How does an antibody grip a small acidic protein whose exposed hydrophobic side chains lie among serines and carboxylates? Covering the nonpolar surface releases water, but polar groups buried along with it need new partners. That is the problem posed by this site on acyl carrier protein from Helicobacter.

Target sequence: MEIVEKLFQEIGREDVTRDMEDLLEDGIIDSVDVIAFLSAAEKYYNKPISADFIEFDSFSNFANIRAMLDRALQGQ

Starting antibody Fv: VH: QVQLQQPGAELVMPGASVKLSCKASGYTFTDYSMHWVKQRPGEGLEWIGEIDPEDGETNDNQKFKGKATLTVDKSSSTAYMQLSSLTSEDSAVYYCARAEPTWVTTSAMDYWGQGTSVTVSS VL: DIQMTQSPSSLSASLGGKVTITCKASQDIFKLIAWYQHKPGKGPRLLIHYASTLQPGIPSRFSGSGSGRDYSFSISNLEPVDIATYYCLQYLRGFTFGAGTKLELK

The predicted pose of the binder on its target:
């Protein structure tokens, strides 16, 4: 299972799927969802996620979320 | 250093309006949101709302809709809160405070003014 | 709305001692909690944000911890200057202060 999909399931957003675009732009997710998602990601990886990698565009779709996670975690 | 200057006291009549000022210095005024907080005598702190000085957009505590109006003057780096239709319930100390805005969430307020004591006389 | 239940409402403690104050949120706030010190006649002072991160210039005898809904704030090696009222603040959605804890010296 794709990790981004798993993390959305962890926060109770099973309705957010990999084929969706413009997640923040279209209001499919909101800022509370983003905060919950990042908290779930930090718990899963057992590492803090730097706010420096968190941009509005980072949450437009699964590919962008995955790229953000990869950048935040790979430099460690 | 960062300062938020507020007048010490205001004495106002019931039913009137008052416009409280908060003059910012020591930082770029438009880079931070401005918040207002109420404290009645012997009571705790209550958030009134915030304003983004860049575009004037506000996010207000529903409890204060119709009571408090937030504005800014970018040229003087001054935030304002107007309180309308004043009653004894509005007698309180009112603080301004700044916070770093983020697109995800608002940061905690990091610098505060000393407060303006508003007394609504009868 | 997110409610913050702060305990206790007041404390008495000895110089050099340690106190702990708690706040419980009505829902998960993801460590978006701050702790303030408030003395009469002054503006509140931010001590801690993001549950445990000290503001610059704040002594390390102040500390915070917690996750989910449950958060704690502690002052060790109490000094007379620590006499104040302390507030938690959630800042996940809107801003909600706890009711406050008055710290008195024995």
């Amino acid at each position: 299972m794709e990790i981004v999909e798993k993390l959305f399931q962890e926060i109770g957003r099973e309705d957010v799927t990999r084929d969706m675009e413009d997640l923040l732009e279209d209001g499919i997710i909101d800022s509370v969802d983003v905060i919950a998602f990042l908290s779930a990601a930090e718990k899963y990886y057992n590492k803090p996620i730097s706010a420096d990698f968190i941009e509005f565009d980072s949450f437009s779709n699964f590919a962008n979320i995955r790229a953000m996670l990869d950048r935040a975690l790979q430099g460690q | 250093q960062v300062q938020l200057q507020q007048p010490g006291a205001e004495l106002v009549m019931p039913g009137a309006s008052v416009k409280l000022s908060c003059k910012a210095s020591g930082y770029t005024f438009t880079d931070y949101s401005m918040h207002w907080v109420k404290q009645r005598p012997g009571e705790g702190l209550e958030w009134i709302g915030e304003i983004d000085p860049e575009d004037g957009e506000t996010n207000d505590n529903q409890k204060f809709k119709g009571k408090a109006t937030l504005t800014v003057d970018k040229s003087s780096s001054t935030a304002y809160m107007q309180l309308s239709s004043l009653t004894s319930e509005d007698s309180a100390v009112y603080y301004c405070a700044r916070a770093e805005p983020t697109w995800v969430t608002t940061s905690a307020m990091d610098y505060w003014g000393q407060g303006t004591s508003v007394t609504v006389s009868s | 709305d997110i409610q913050m239940t702060q305990s206790p409402s007041s404390l008495s403690a000895s110089l050099g001692g340690k106190v702990t104050i708690t706040c419980k949120a009505s829902q998960d706030i993801f460590k978006l909690i701050a702790w303030y010190q408030h003395k009469p006649g002054k503006g509140p002072r931010l001590l801690i944000h993001y549950a445990s991160t000290l503001q610059p210039g704040i002594p390390s005898r102040f500390s915070g911890s917690g996750s989910g809904r449950d958060y704690s704030f502690s002052i060790s090696n109490l000094e007379p200057v620590d006499i104040a009222t302390y507030y938690c603040l959630q800042y996940l959605r809107g801003f909600t202060f706890g009711a406050g804890t008055k710290l008195e010296l024995k």

Numbering runs sequentially along each chain, without an antibody scheme. Every structure and change in binding described here is a computed prediction rather than a measurement.

At the start, heavy-chain W103 in CDR-H3 rests against target L24, I54, E55 and F56. Heavy-chain V104 and T105 join light-chain F30, L32 and L92 around target I35, which lies in a helix. Each step alters the reference, the best design so far, and is judged against it.

## Step 1

Is the light-chain R93E variant predicted to bind more tightly than the reference? No, less tightly.

In CDR-L3, R93 only grazes target V32, yet with glutamate there the complex has no reliable model. Reversing a positive charge near an acidic protein may introduce repulsion. The starting design remains the reference.

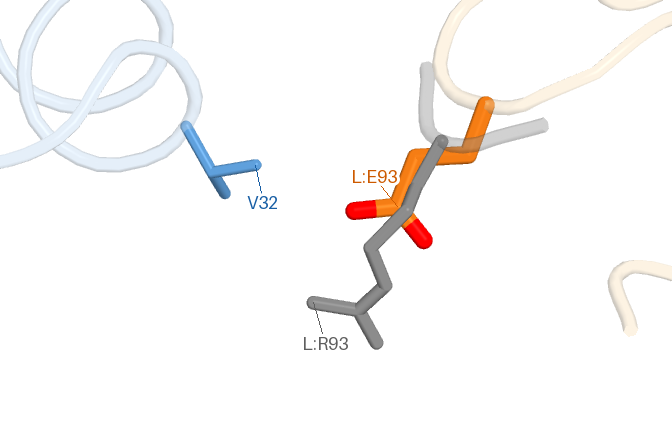
Light-chain R93E beside target V32, with the old side chain gray, the new one orange and the target's residues blue. Each close-up shows one of several predicted models, with close polar atoms joined by dashes; the discussion ignores those that don't recur across predictions.

## Step 2

True or false: light-chain L92Y/R93W is predicted to bind less tightly than the reference. True, less tightly.

L92, also in CDR-L3, fits against target V32 and I35, with R93 at the edge. The aromatic replacements yield no dependable binding arrangement. Their bulk may crowd the helix, although neither can be blamed individually. Both are dropped.

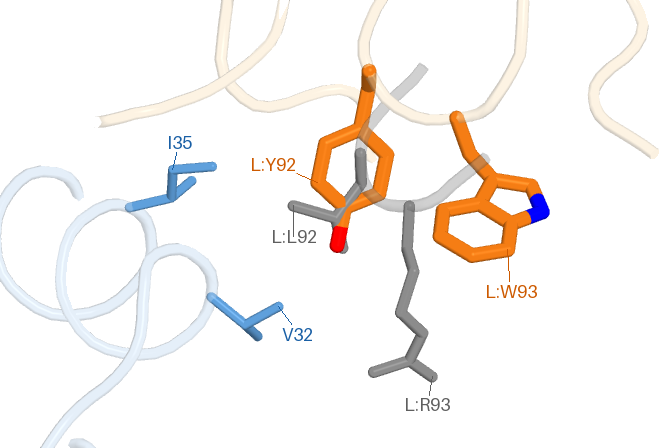
Light-chain L92Y/R93W with target V32 and I35.

## Step 3

Is light-chain F30Y/R93T expected to bind the target worse? No, about equally.

In CDR-L1, tyrosine covers target I35, A36 and S39 as phenylalanine does, and in CDR-L3 threonine brushes target V32 as arginine does. Preserving the ring plausibly preserves the fit. With nothing gained, the reference stays.

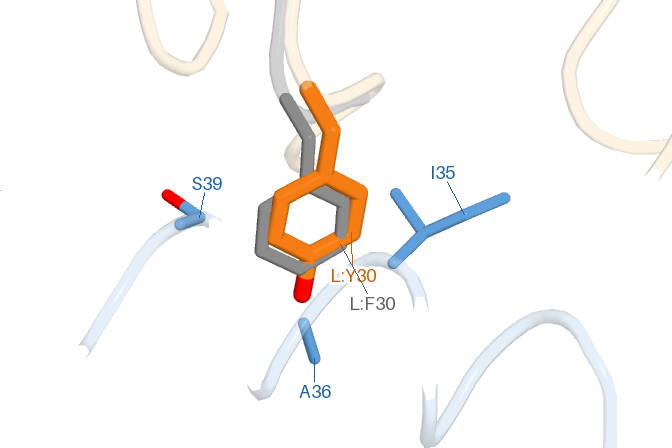
Light-chain F30Y with target I35, A36 and S39.

## Step 4

How does light-chain F30L/L32I fare in the prediction, compared with the reference? It fares worse.

Both original CDR-L1 residues meet target I35, and F30 extends to target A36 and S39. The variant cannot be placed with confidence. Since both replacements are hydrophobic, shape seems to matter, but their effects cannot be separated here. The pair is set aside.

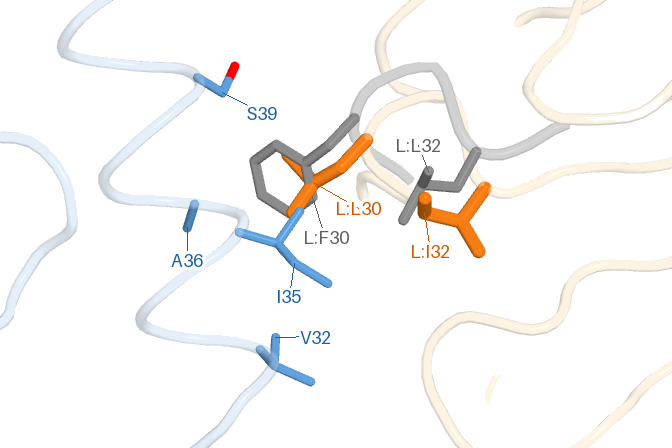
Light-chain F30L/L32I with target V32, I35, A36 and S39.

## Step 5

Does light-chain F30R give the target a stronger predicted partner than the reference? No, a weaker one.

A flat ring lying over target I35, A36 and S39 becomes a flexible, charged side chain, and no convincing complex emerges. This largely nonpolar patch probably offers little to repay burying a charge. F30 stays.

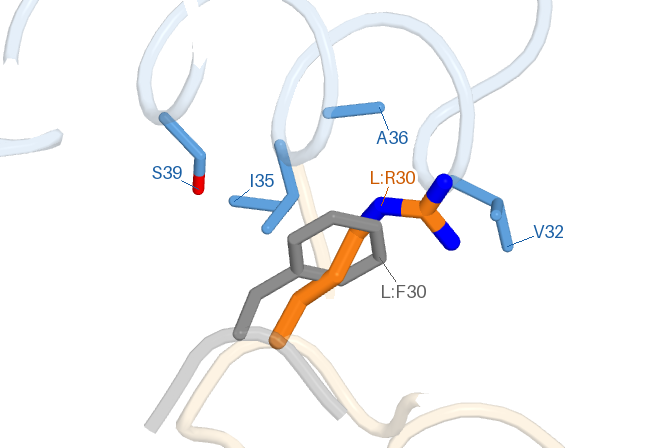
Light-chain F30R with target V32, I35, A36 and S39.

## Step 6

Does heavy-chain V104P improve predicted binding, or is it a liability? It improves it greatly.

Valine touches target I35 and makes a backbone hydrogen bond to target S31. Proline, which has no backbone NH, gives up that bond but nestles against target V34, I35 and I54. Neighbouring heavy-chain W103 also loses its hydrogen bond to the backbone of target I54. Broader hydrophobic packing, perhaps with a stiffer CDR-H3, appears to outweigh both losses. This variant becomes the reference.

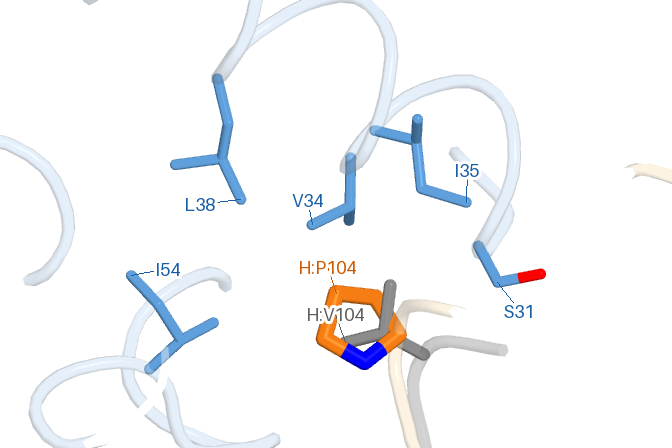
Heavy-chain V104P with target S31, V34, I35, L38 and I54.

## Step 7

Is the light-chain L92F variant computed to bind more tightly than the new reference? No, far less tightly.

Leucine sits against target V32 and I35, whereas phenylalanine leaves the binding geometry uncertain. A rigid ring may not fit where a compact, branched side chain does. L92 is retained.

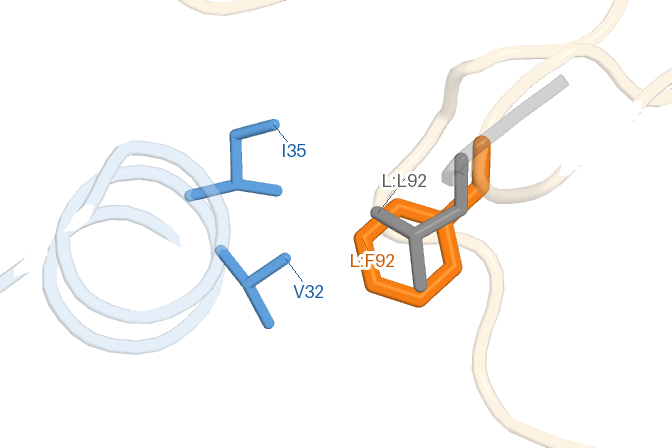
Light-chain L92F with target V32 and I35.

## Step 8

True or false: heavy-chain T106P is modelled as binding less tightly than the reference. True, by a wide margin.

T106 in CDR-H3 has no lasting contact with the target. Proline gains a faint touch on target S31, but heavy-chain W103 loses its packing against target V34 and I54, and heavy-chain P104 leaves target V34. The change probably reshapes the loop at its neighbours' expense. The reference stands.

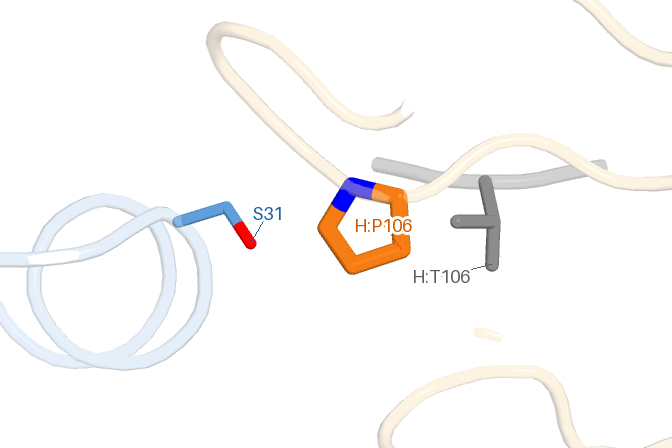
Heavy-chain T106P with target S31.

## Step 9

Is light-chain L92F/R93K expected to bind worse? Yes, much worse.

In the current reference, R93 forms a salt bridge with target D30 and leans on target V32, alongside L92. Lysine keeps the charge, yet no trustworthy complex results. L92F is already damaging alone, so this says little about lysine. Neither change is kept.

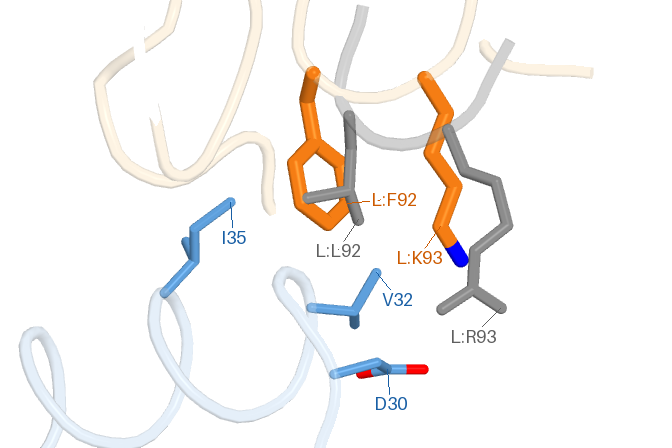
Light-chain L92F/R93K with target D30, V32 and I35.

## Step 10

How is light-chain L32V/L92F predicted to fare against the target? Far worse than the reference.

Both leucines contact target I35, and L92 also meets target V32. The variant's placement is unresolved. Shortening the CDR-L1 side chain evidently fails to compensate for the phenylalanine, so both leucines stay.

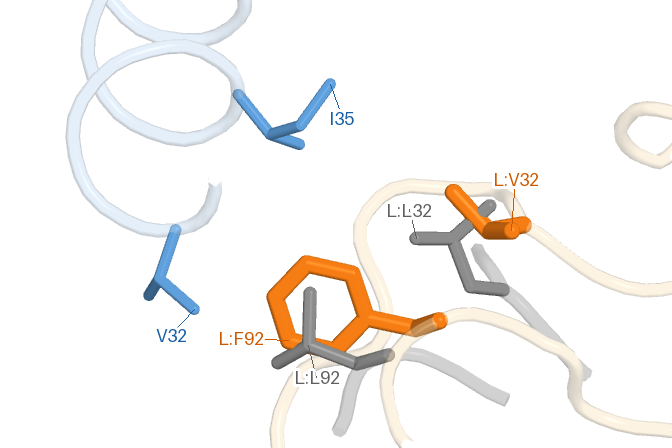
Light-chain L32V/L92F with target V32 and I35.

## Step 11

Does heavy-chain P104L make a stronger partner in the prediction? No, a much weaker one.

Leucine keeps contact with target V34 and I35 but misses target I54. Heavy-chain W103 also loses target V34, and heavy-chain T105 loses target I35. Since proline outperforms both valine and leucine, its ring shape or backbone constraint probably matters beyond hydrophobicity. P104 remains.

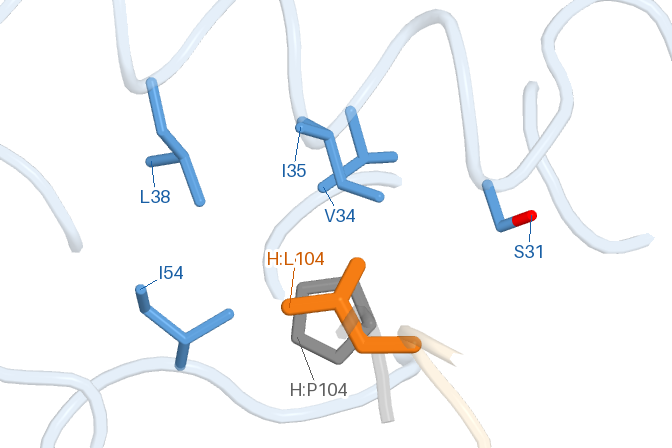
Heavy-chain P104L with target S31, V34, I35, L38 and I54.

## Step 12

Does light-chain F30L alone improve computed binding, or is it a liability? It is a severe liability.

Leucine still covers target I35 and A36 but no longer reaches target S39. The longer, flatter phenylalanine seems better suited to spanning this stretch of helix, and it is kept.

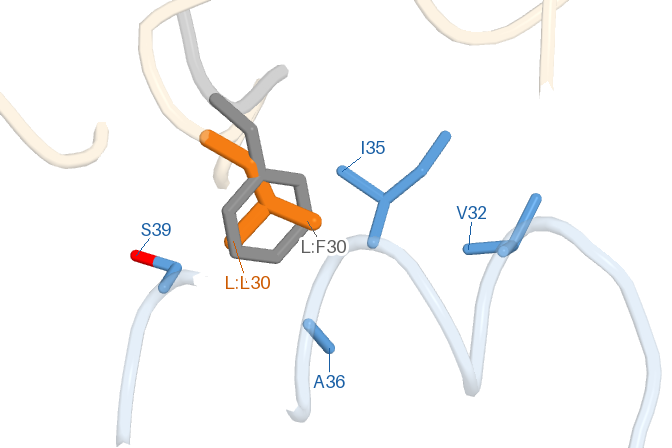
Light-chain F30L with target V32, I35, A36 and S39.

## Step 13

Is the heavy-chain T106P/light-chain L32I variant predicted to bind more tightly than the reference? Yes, more tightly.

Isoleucine presses on target I35 as leucine does, and proline brushes that residue where threonine has no steady contact. Meanwhile, heavy-chain P104 and T105 lose their packing on it. These contacts do not explain the gain.

T106P alone is strongly unfavorable in step 8, so L32I makes the difference when that proline is present. The two may adjust jointly around target I35, but L32I has not been tested alone. Both enter the reference.

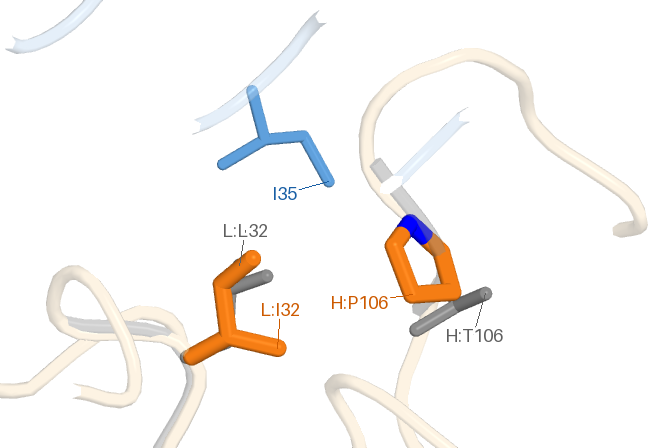
Heavy-chain T106P and light-chain L32I with target I35.

## Step 14

True or false: light-chain F30W/R93G is expected to bind less tightly than this reference. True, far less tightly.

Tryptophan enlarges the ring facing target I35, A36 and S39, while glycine removes the side chain that pairs with target D30 and rests on target V32. No reliable arrangement is found. Crowding, the missing salt bridge or both could be responsible, and the pair is discarded.

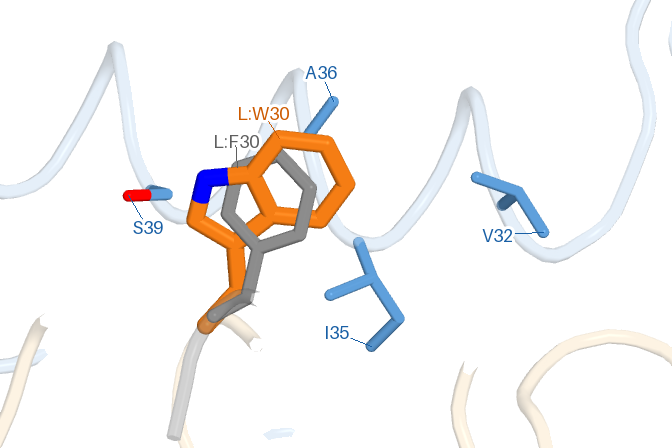
Light-chain F30W with target V32, I35, A36 and S39.

## Step 15

Is heavy-chain P106M predicted to bind worse? Yes, worse.

Proline's light touch on target I35 disappears, and methionine finds no steady contact. Heavy-chain P104 and T105 regain their packing on target I35, but added contacts need not mean a better design. Alongside light-chain I32, proline may help through loop shape. It stays.

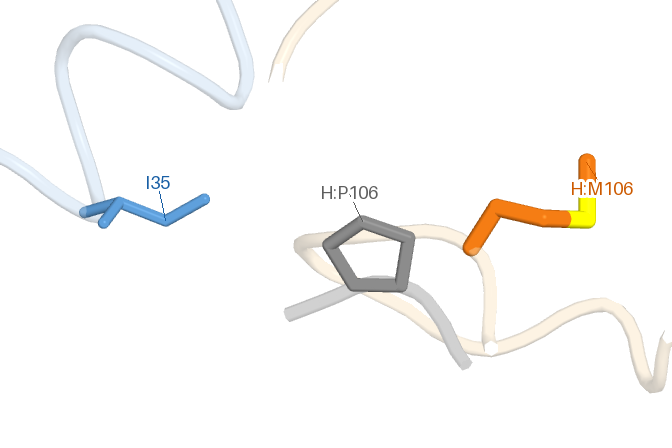
Heavy-chain P106M with target I35.

## Step 16

How does light-chain F30M fare in modelled binding, compared with the reference? It fares worse.

Like leucine, methionine meets target I35 and A36 but misses S39. Heavy-chain P104 regains target I35 while light-chain L92 loses it. The result again suggests that a ring spanning the helix is useful, and F30 is retained.

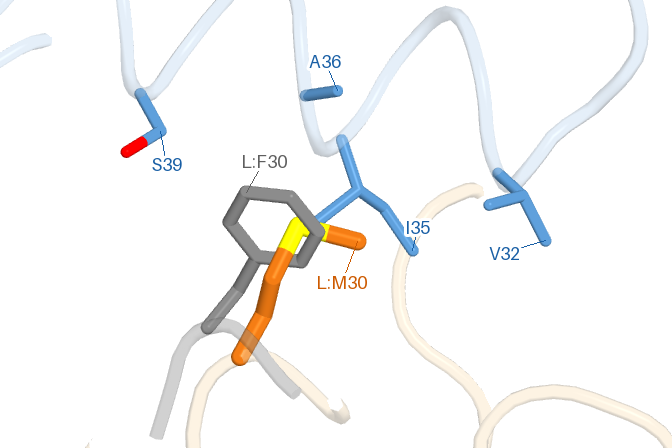
Light-chain F30M with target V32, I35, A36 and S39.

## Step 17

Is light-chain K31L/L92F expected to give the target a stronger partner? No, a far weaker one.

K31 in CDR-L1 makes no persistent target contact, while L92 lies against target V32 and I35. The variant has no well-defined position on the target. L92F could account for that by itself, leaving the effect of K31L unknown. Neither is adopted.

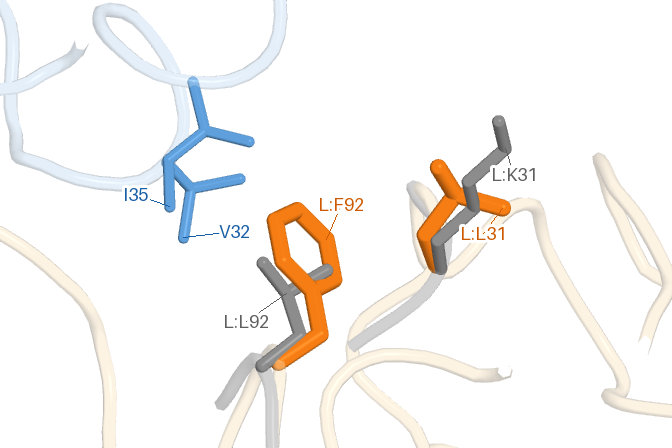
Light-chain K31L/L92F, laid onto the earlier design's pose, with target V32 and I35.

## Step 18

Does light-chain L92M improve predicted binding, or is it a liability? It is a major liability.

Leucine's fit against target V32 and I35 gives way to an uncertain complex. Methionine is hydrophobic and similar in size, so bulk alone seems unlikely to explain this position's sensitivity. Leucine's branched shape may be what suits it. The reference is unchanged.

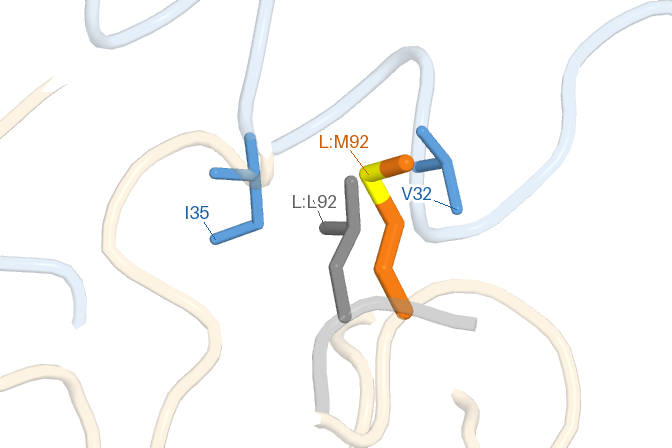
Light-chain L92M with target V32 and I35.

## What the target asks of a binder

The best design comes from step 13 and carries heavy-chain V104P/T106P with light-chain L32I. It is predicted to bind far better than the start, with a confidently modelled interface.

Final sequence: VH: QVQLQQPGAELVMPGASVKLSCKASGYTFTDYSMHWVKQRPGEGLEWIGEIDPEDGETNDNQKFKGKATLTVDKSSSTAYMQLSSLTSEDSAVYYCARAEPTWPTPSAMDYWGQGTSVTVSS VL: DIQMTQSPSSLSASLGGKVTITCKASQDIFKIIAWYQHKPGKGPRLLIHYASTLQPGIPSRFSGSGSGRDYSFSISNLEPVDIATYYCLQYLRGFTFGAGTKLELK

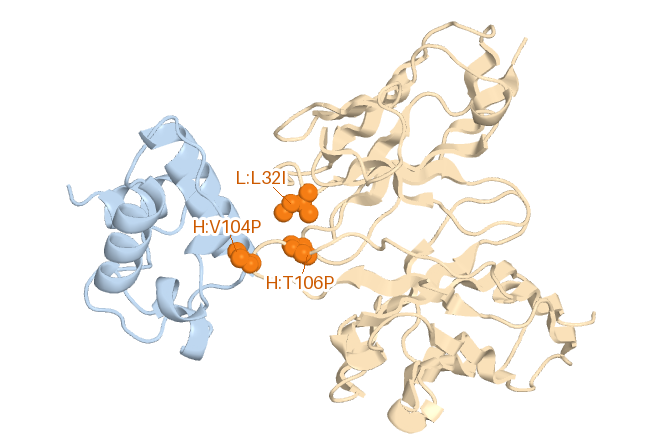
The whole final complex, with the target pale blue, the binder pale orange and side chains that differ from the start as orange spheres.

On the heavy chain, the predictions favor proline at 104, against target V34 and I54, even at the cost of hydrogen bonds. Beside it, W103 provides a broad aromatic surface for target L24, I54, E55 and F56, although no replacement is tested. Proline at heavy-chain 106 is favored together with light-chain I32, which meets target I35, and disfavored with light-chain L32.

On the light chain, they favor a six-membered aromatic ring at 30 across target I35, A36 and S39, and leucine at 92 against target V32 and I35. Arginine at 93 supplies a salt bridge to target D30, though threonine appears tolerated before that bridge forms.

The predictions argue against leucine at heavy-chain 104 and, on the light chain, against leucine, methionine or arginine at 30, aromatics or methionine at 92, and glutamate at 93. Overall, they favor closely fitted hydrophobic shapes around the target helix, with a positive charge at its acidic edge.